Biochemist: The target is a bacterial DUF4258 domain-containing protein.

Target sequence: MHNGNTQGNGNEPHQPEPITEYRLTLHAARQMAERRIREGDVTQVLAQPEQIELVLPTRWVYQSRFALGEPPKTYLIRVFVDIDEKPPAVVTVIRTSNIKKYWRDV

Starting nanobody, numbered sequentially: QVQLQESGGGLVQAGGSLRLSCAASGSTFGIDQMGWYRQAPGKQREFVAISAGGYPVYAGSVKGRFTISRDNAKNTVYLQMNSLEPEDTAVYYCNVFSDYRDYWGQGTQVTVSA

Folding the sequences together gives this model.
């Protein structure tokens, strides 16, 4: 009858916390180099994500919008992270101008 | 805003080694990636190696022979080139990626004689 031990239990998937310590997989580092994605932006997305979305049981995407270039254009940086690794492992990074495809209106 | 100074090029016989250096100065706080490209006569500039977040990435043609390293305190990137072949002859360009902008050195000639 007291339900203090059921807070958050069974009524929602638990979104992972912001990430301040992580490692890059070799694949992710290569993608970042080839696609010219700043690690500083990846760090910012993980530490202060605008949105977090479940992709696989232990893989989440952290994403945020950035204004880049001159004149500025809005891009979405999507950081795919395996949260069952210690530290969490960045496995893929994508930058896209196709915001509407991936952005959730909340 | 980033100035680049390359050094270490020269003439070497096949099988030999050279070490390239590139020091960045100026507005260096935004430096993210540092690396090397090369251009042989009559060819397009091609990727050689880059250090991104401390992780090296190599072109297939140089993997196992070249090693990139970086001294962040000095904003300097190195390319150790071993087992050099005549096909490695090119102008080698330092590249710095900072704040979503590419900066290029003036290049250093590497010539590998048979």
């Amino acid at each position: 009858m007291h339900n203090g031990n059921t807070q958050g239990n069974g009524n929602e998937p638990h979104q992972p916390e912001p990430i301040t310590e992580y490692r890059l997989t070799l694949h992710a580092a290569r993608q970042m180099a080839e696609r010219r994605i700043r690690e500083g932006d990846v760090t910012q997305v993980l530490a202060q994500p605008e949105q977090i979305e479940l992709v696989l049981p232990t893989r989440w995407v952290y994403q945020s919008r950035f204004a880049l270039g001159e004149p500025p254009k809005t891009y979405l940086i999507r950081v795919f992270v395996d949260i069952d690794e210690k530290p969490p492992a960045v496995v893929t990074v994508i930058r896209t101008s196709n915001i509407k495809k991936y952005w959730r209106d909340v | 805003q980033v100035q680049l100074q390359e050094s270490g090029g020269g003439l070497v016989q096949a099988g030999g080694s050279l070490r390239l250096s590139c020091a960045a100065s100026g507005s260096t706080f935004g430096i993210d990636q540092m690396g090397w490209y090369r251009q042989a006569p009559g060819k397009q500039r091609e990727f050689v190696a880059i250090s991104a977040g401390g992780y090296p990435v190599y072109a297939g043609s140089v993997k196992g022979r070249f090693t990139i390293s970086r001294d962040n305190a000095k904003n300097t990137v190195y390319l150790q080139m071993n087992s050099l072949e005549p096909e490695d002859t090119a102008v080698y360009y330092c590249n710095v990626f900072s704040d979503y902008r590419d900066y290029w050195g003036q290049g250093t000639q590497v010539t590998v004689s048979a």

Structural biologist: All structures and effects here are computed predictions, judged at the binding interface rather than measured.

Biochemist: Does N to S at position 95, in the binder's CDR3, hurt binding?

Structural biologist: The starting design has no reliable placement on the target, so N95 has no assignable contacts. Yes, predicted binding suffers. The variant is also unplaced, leaving the cause unclear.

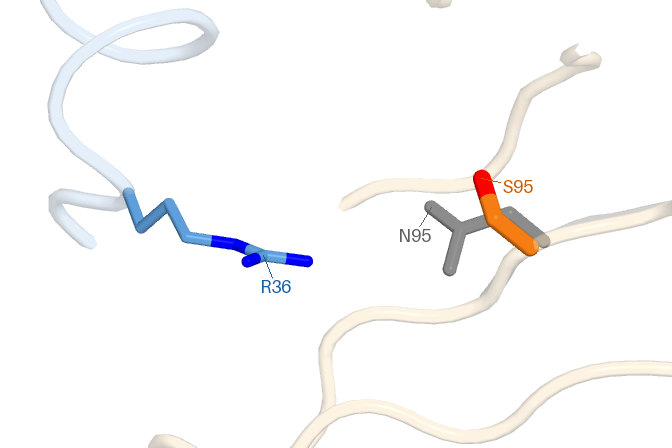
N to S at position 95 near target R36, with the old side chain gray, the new one orange and the target blue. These views use one predicted model apiece and draw its polar contacts as dashes; the discussion ignores those that don't recur across predictions.

Biochemist: With D to E at position 32, in CDR1, is binding tightened or loosened?

Structural biologist: D32's partners are likewise unknown. Loosened, the prediction suggests, with no dependable structure to explain why.

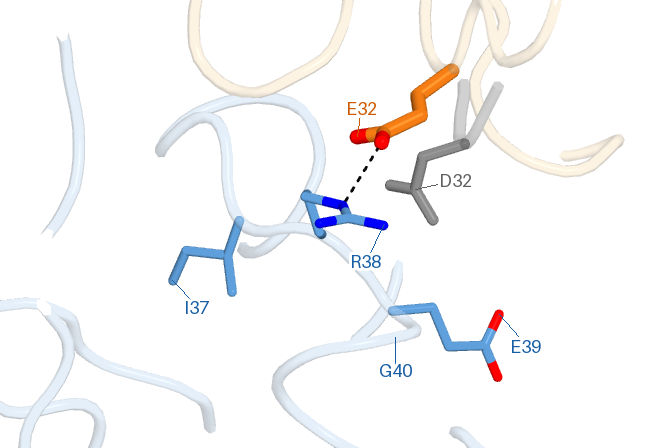
D to E at position 32, with target I37 through G40.

Biochemist: How does Y to L at position 100, in CDR3, affect the thermodynamic favourability of binding?

Structural biologist: Y100 cannot be placed either. Predicted favourability goes down, and the docking stays uncertain. The starting design remains the reference.

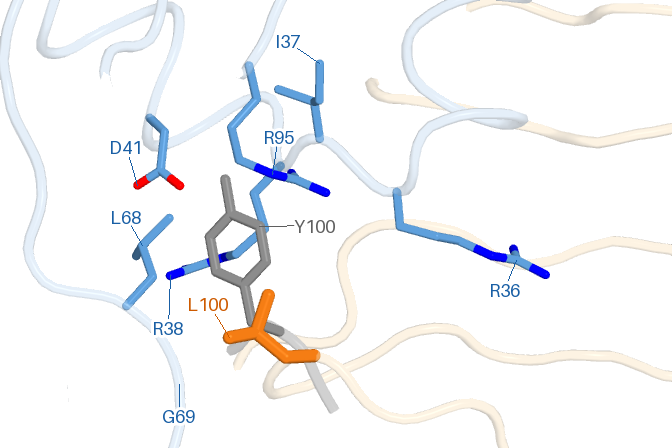
Y to L at position 100, with target R38, D41 and L68.

Biochemist: Does Y to L at position 55, in CDR2, hurt binding?

Structural biologist: Y55 has no trustworthy contacts. No, it helps predicted binding greatly, and this becomes the reference. The nanobody now docks convincingly, with L55 against target L24 and A29. A compact aliphatic side chain probably fits this nonpolar patch better than a bulky phenol.

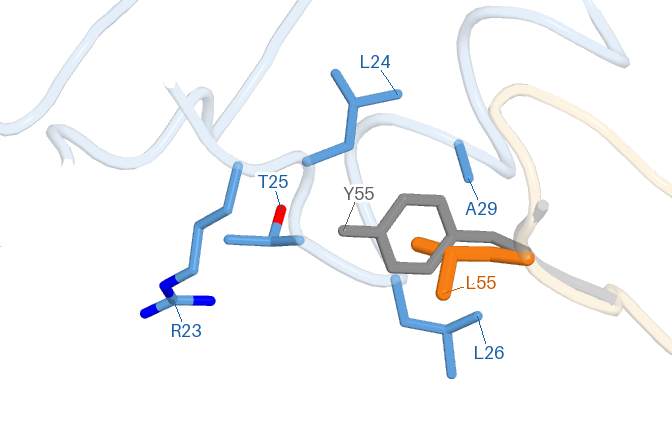
Y to L at position 55, with target L24 and A29.

Biochemist: With F to Y at position 97, in CDR3, is binding tightened or loosened?

Structural biologist: F97 rests against target R36. Seemingly neither, in the prediction, so the reference keeps F97. Y97 hydrogen-bonds to the backbone of target R36 and touches R36 and R38. Binder Y58 gains a backbone hydrogen bond to target R30, while binder Y100 trades a bond to target R38's backbone for one to its side chain. These shifts apparently bring no net benefit.

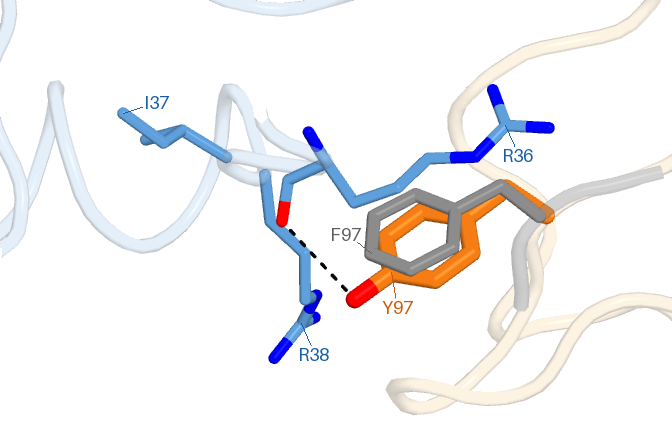
F to Y at position 97, with target R36, I37 and R38.

Biochemist: How is favourability affected by Q to M at position 33, in CDR1?

Structural biologist: Q33 hydrogen-bonds to target R36 and the backbones of target M32 and I37. Predicted favourability goes up, and M33 joins the reference. It nestles against target M32 and A33, so nonpolar contact on this helix may be worth more than the lost bonds. Binder Y37, in the framework, also gains a hydrogen bond to target R36, and binder F97 reaches target R38.

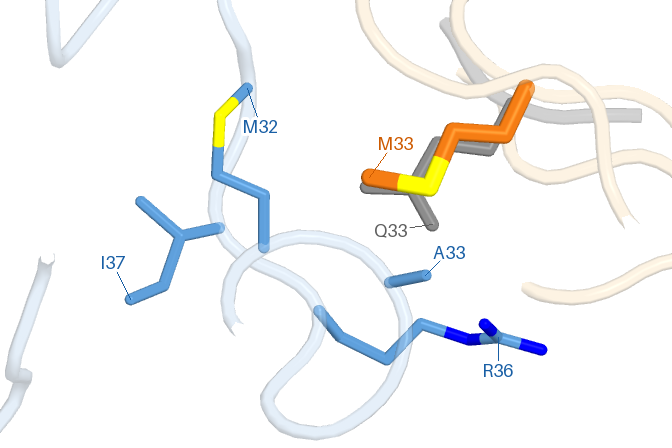
Q to M at position 33, with target M32, A33, R36 and I37.

Biochemist: Does F to W at position 97 hurt binding?

Structural biologist: F97 now lies against target R36 and R38. Yes, predicted binding suffers badly. No reliable docking survives, perhaps because the indole is too large for the space beside those arginines.

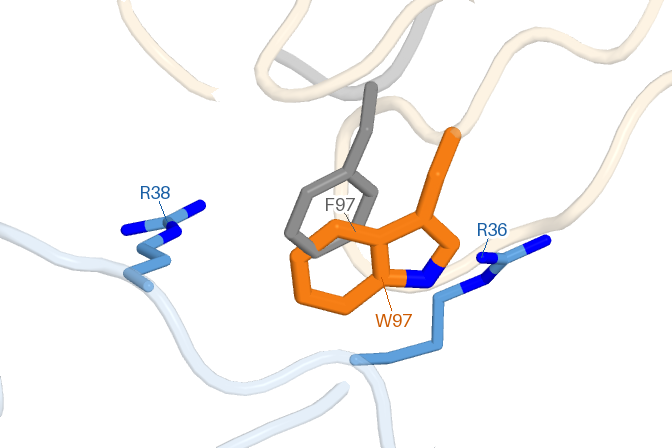
F to W at position 97, with target R36 and R38.

Biochemist: With F to Y at position 97, now alongside M33, is binding tightened or loosened?

Structural biologist: The same arginines flank F97. Tightened, by the look of the prediction, and Y97 enters the reference. It lies against target R36 and hydrogen-bonds to its backbone, while binder M33 gains contact with R36 too. Binder I50 leaves target A33, and binder Y100 loses its bond to target R38's backbone. This substitution was neutral alongside Q33, so its value seems to depend on M33, possibly through a snugger fit around the arginine.

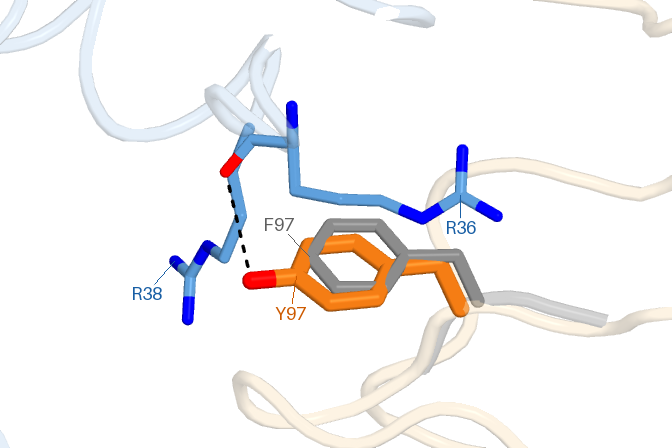
F to Y at position 97, with target R36 and R38.

Biochemist: How is favourability affected by D to W at position 99, in CDR3?

Structural biologist: D99 makes no consistent target contact. Predicted favourability falls sharply, and the placement becomes unreliable. Contacts don't explain this, though a large hydrophobic ring might disturb the loop's shape.

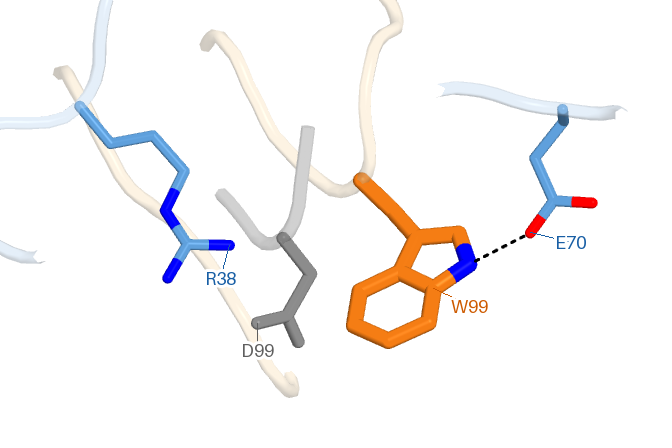
D to W at position 99, with target R38 and E70.

Biochemist: Does Y to E at position 100 hurt binding?

Structural biologist: Y100 touches target R38, D41 and L68, and hydrogen-bonds to D41. Yes, it is predicted to hurt severely, leaving no credible docking. Glutamate lacks the ring's broad surface and would probably repel target D41.

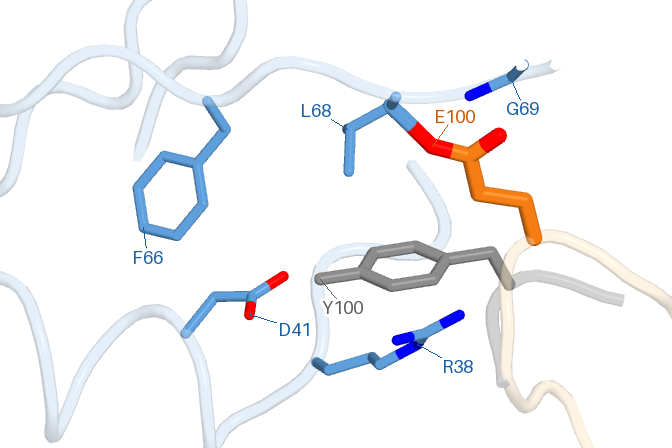
Y to E at position 100, with target R38, D41 and L68.

Biochemist: With D to E at position 102, in CDR3, is binding tightened or loosened?

Structural biologist: D102 forms a salt bridge with target R36. Greatly loosened, according to the prediction, and the complex becomes uncertain. The charge is unchanged, so the extra methylene presumably puts the carboxylate out of position.

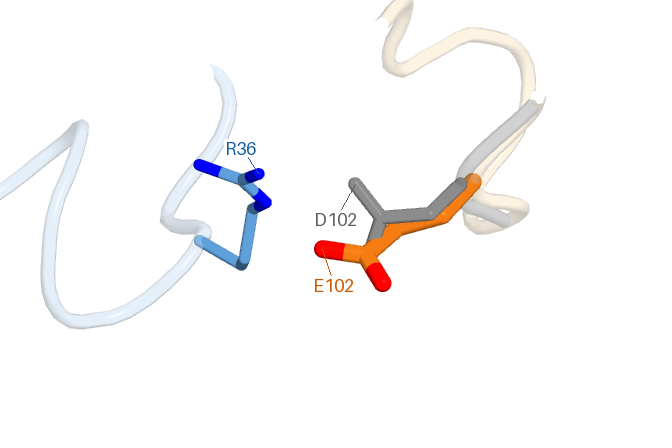
D to E at position 102, laid onto the reference's pose, with target R36.

Biochemist: How is favourability affected by D to T at position 102?

Structural biologist: This replaces the same partner of target R36. Predicted favourability drops steeply, again without a dependable placement. Threonine is short but neutral, so the position appears to need both aspartate's charge and its length.

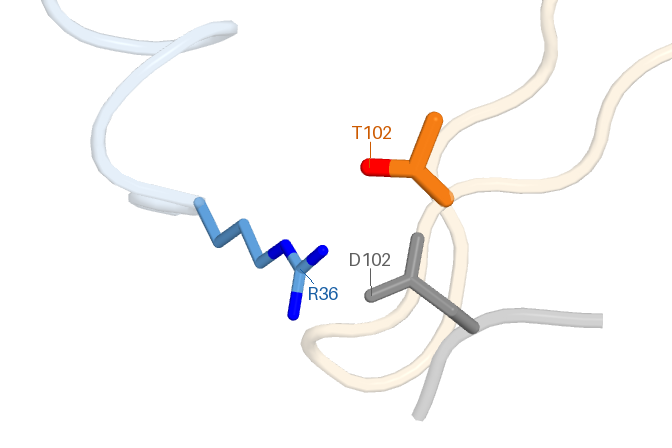
D to T at position 102, with target R36.

Biochemist: Does Y to L at position 97 hurt binding?

Structural biologist: Y97 leans on target R36 and bonds to its backbone. Yes, modelled binding is much weaker, and the docking is doubtful. Leucine has neither the hydroxyl nor a flat face to lay against arginine. Given tryptophan's result, a single aromatic ring seems the best fit.

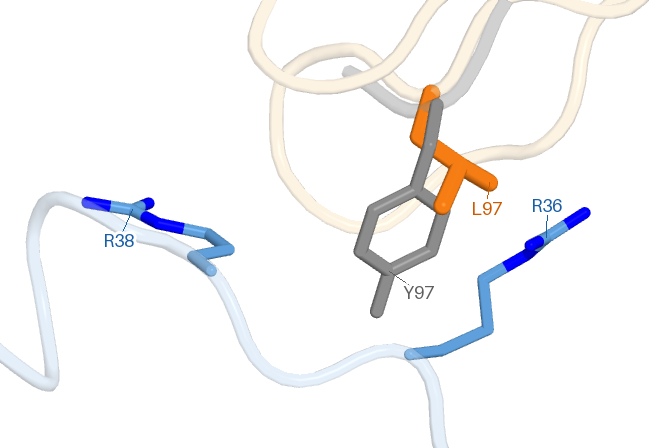
Y to L at position 97, laid onto the reference's pose, with target R36 and R38.

Biochemist: With N to F at position 95, is binding tightened or loosened?

Structural biologist: In the reference, N95 hydrogen-bonds to target R36. Much loosened, in the model, although the nanobody still docks. F95 presses against that arginine, and binder I50 regains target A33. Those contacts probably cannot replace a well-placed hydrogen bond acceptor, which the shorter serine may also have failed to supply.

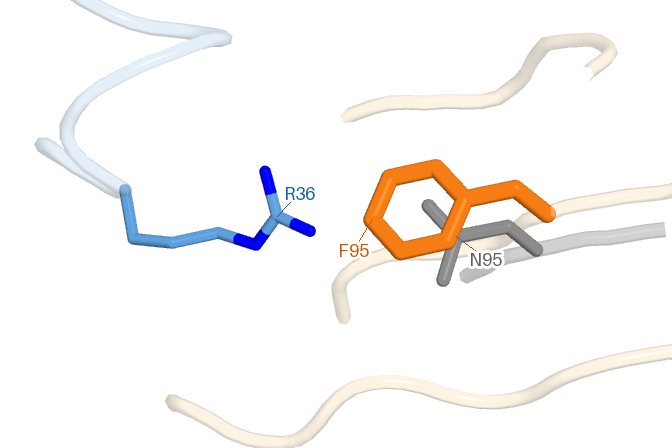
N to F at position 95, with target R36.

Biochemist: How is favourability affected by Y to G at position 58, in CDR2?

Structural biologist: Y58 hydrogen-bonds to target R30 through its own backbone. Predicted favourability goes down. G58 keeps that bond, so contacts don't account for the loss. Glycine may leave this stretch of the binder too flexible.

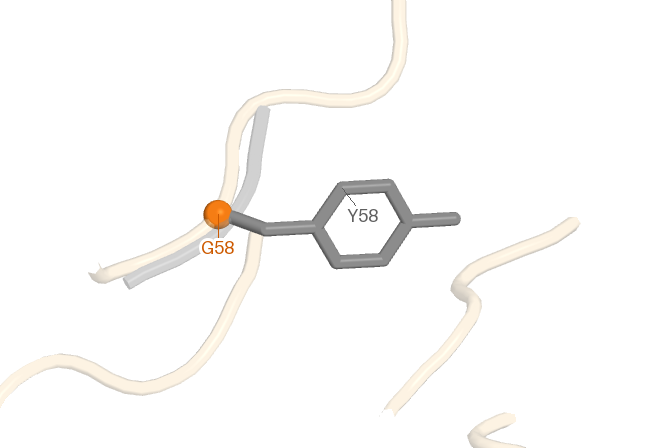
Y to G at position 58, with no target residue close enough to be drawn.

Biochemist: Does Y to F at position 100 hurt binding?

Structural biologist: Y100 sits against target R38, D41 and L68, with its hydrogen bond to D41. Yes, predicted binding weakens greatly, and no convincing placement remains. Only the hydroxyl is removed, which suggests that the bond to D41 is crucial. Leucine could not have made it either.

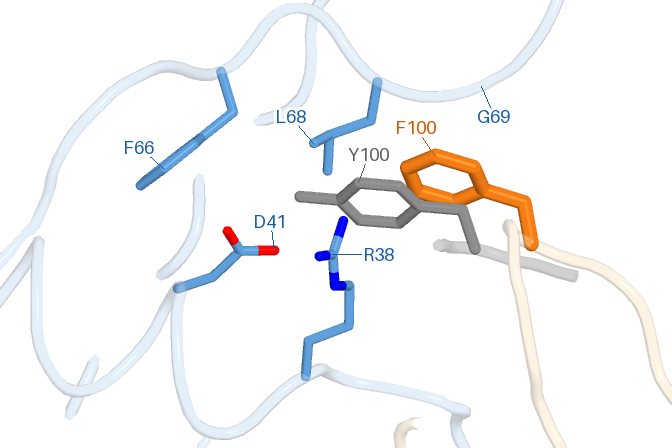
Y to F at position 100, with target R38, D41 and L68.

Biochemist: With V to K at position 57, in CDR2, is binding tightened or loosened?

Structural biologist: V57 tucks against target A29 and R30. Sharply loosened, by the look of the prediction, with the docking unresolved. Lysine likely spoils a close nonpolar fit and brings positive charge beside an arginine.

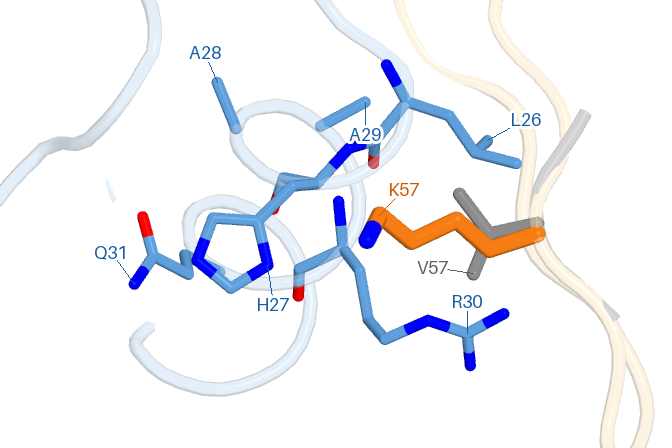
V to K at position 57, laid onto the reference's pose, with target A29, R30 and their neighbours.

Biochemist: Which design is best overall?

Structural biologist: The reference carrying Y to L at position 55, Q to M at position 33 and F to Y at position 97. Its modelled interface is well defined, and it is predicted to bind far better than the start.

Final sequence: QVQLQESGGGLVQAGGSLRLSCAASGSTFGIDMMGWYRQAPGKQREFVAISAGGLPVYAGSVKGRFTISRDNAKNTVYLQMNSLEPEDTAVYYCNVYSDYRDYWGQGTQVTVSA

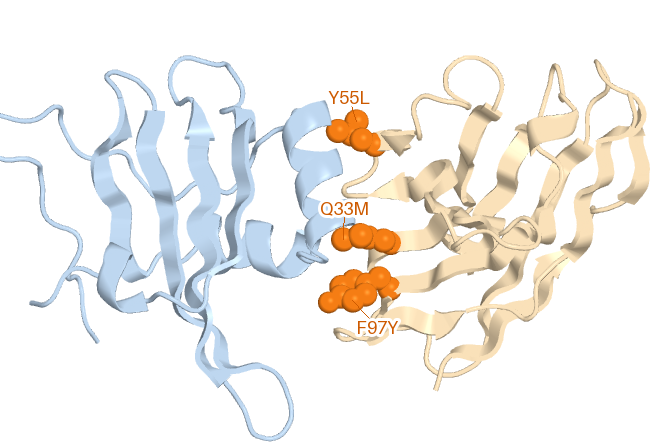
The final complex, with the target pale blue, the binder pale orange and the side chains that differ from the start as orange spheres.

Biochemist: What does this target want from a binder?

Structural biologist: The predictions favour surrounding target R36. The binder does so with a short acid at 102, hydrogen-bonding partners in N95 and Y37, and a tyrosine at 97 that reaches the target's backbone.

They also favour nonpolar, aliphatic side chains along the neighbouring target surface: binder L55 against target L24 and A29, V57 against target A29 and R30, and M33 against target M32, A33 and R36.

Binder position 100 appears to need tyrosine, with its ring against target R38 and L68 and its hydroxyl bonded to target D41. Binder D32 touches target R38 and bonds to the backbone of target E39, while binder Y58 offers a backbone bond to target R30.

On the binder, the predictions argue against lengthening the acids at 32 or 102, neutralising 102, swapping N95 for serine or phenylalanine, or losing the hydroxyl at 100. They also disfavour tryptophan or leucine at 97 and lysine at 57. Even side chains without steady target contacts can matter, so avoid glycine at 58 and tryptophan at 99.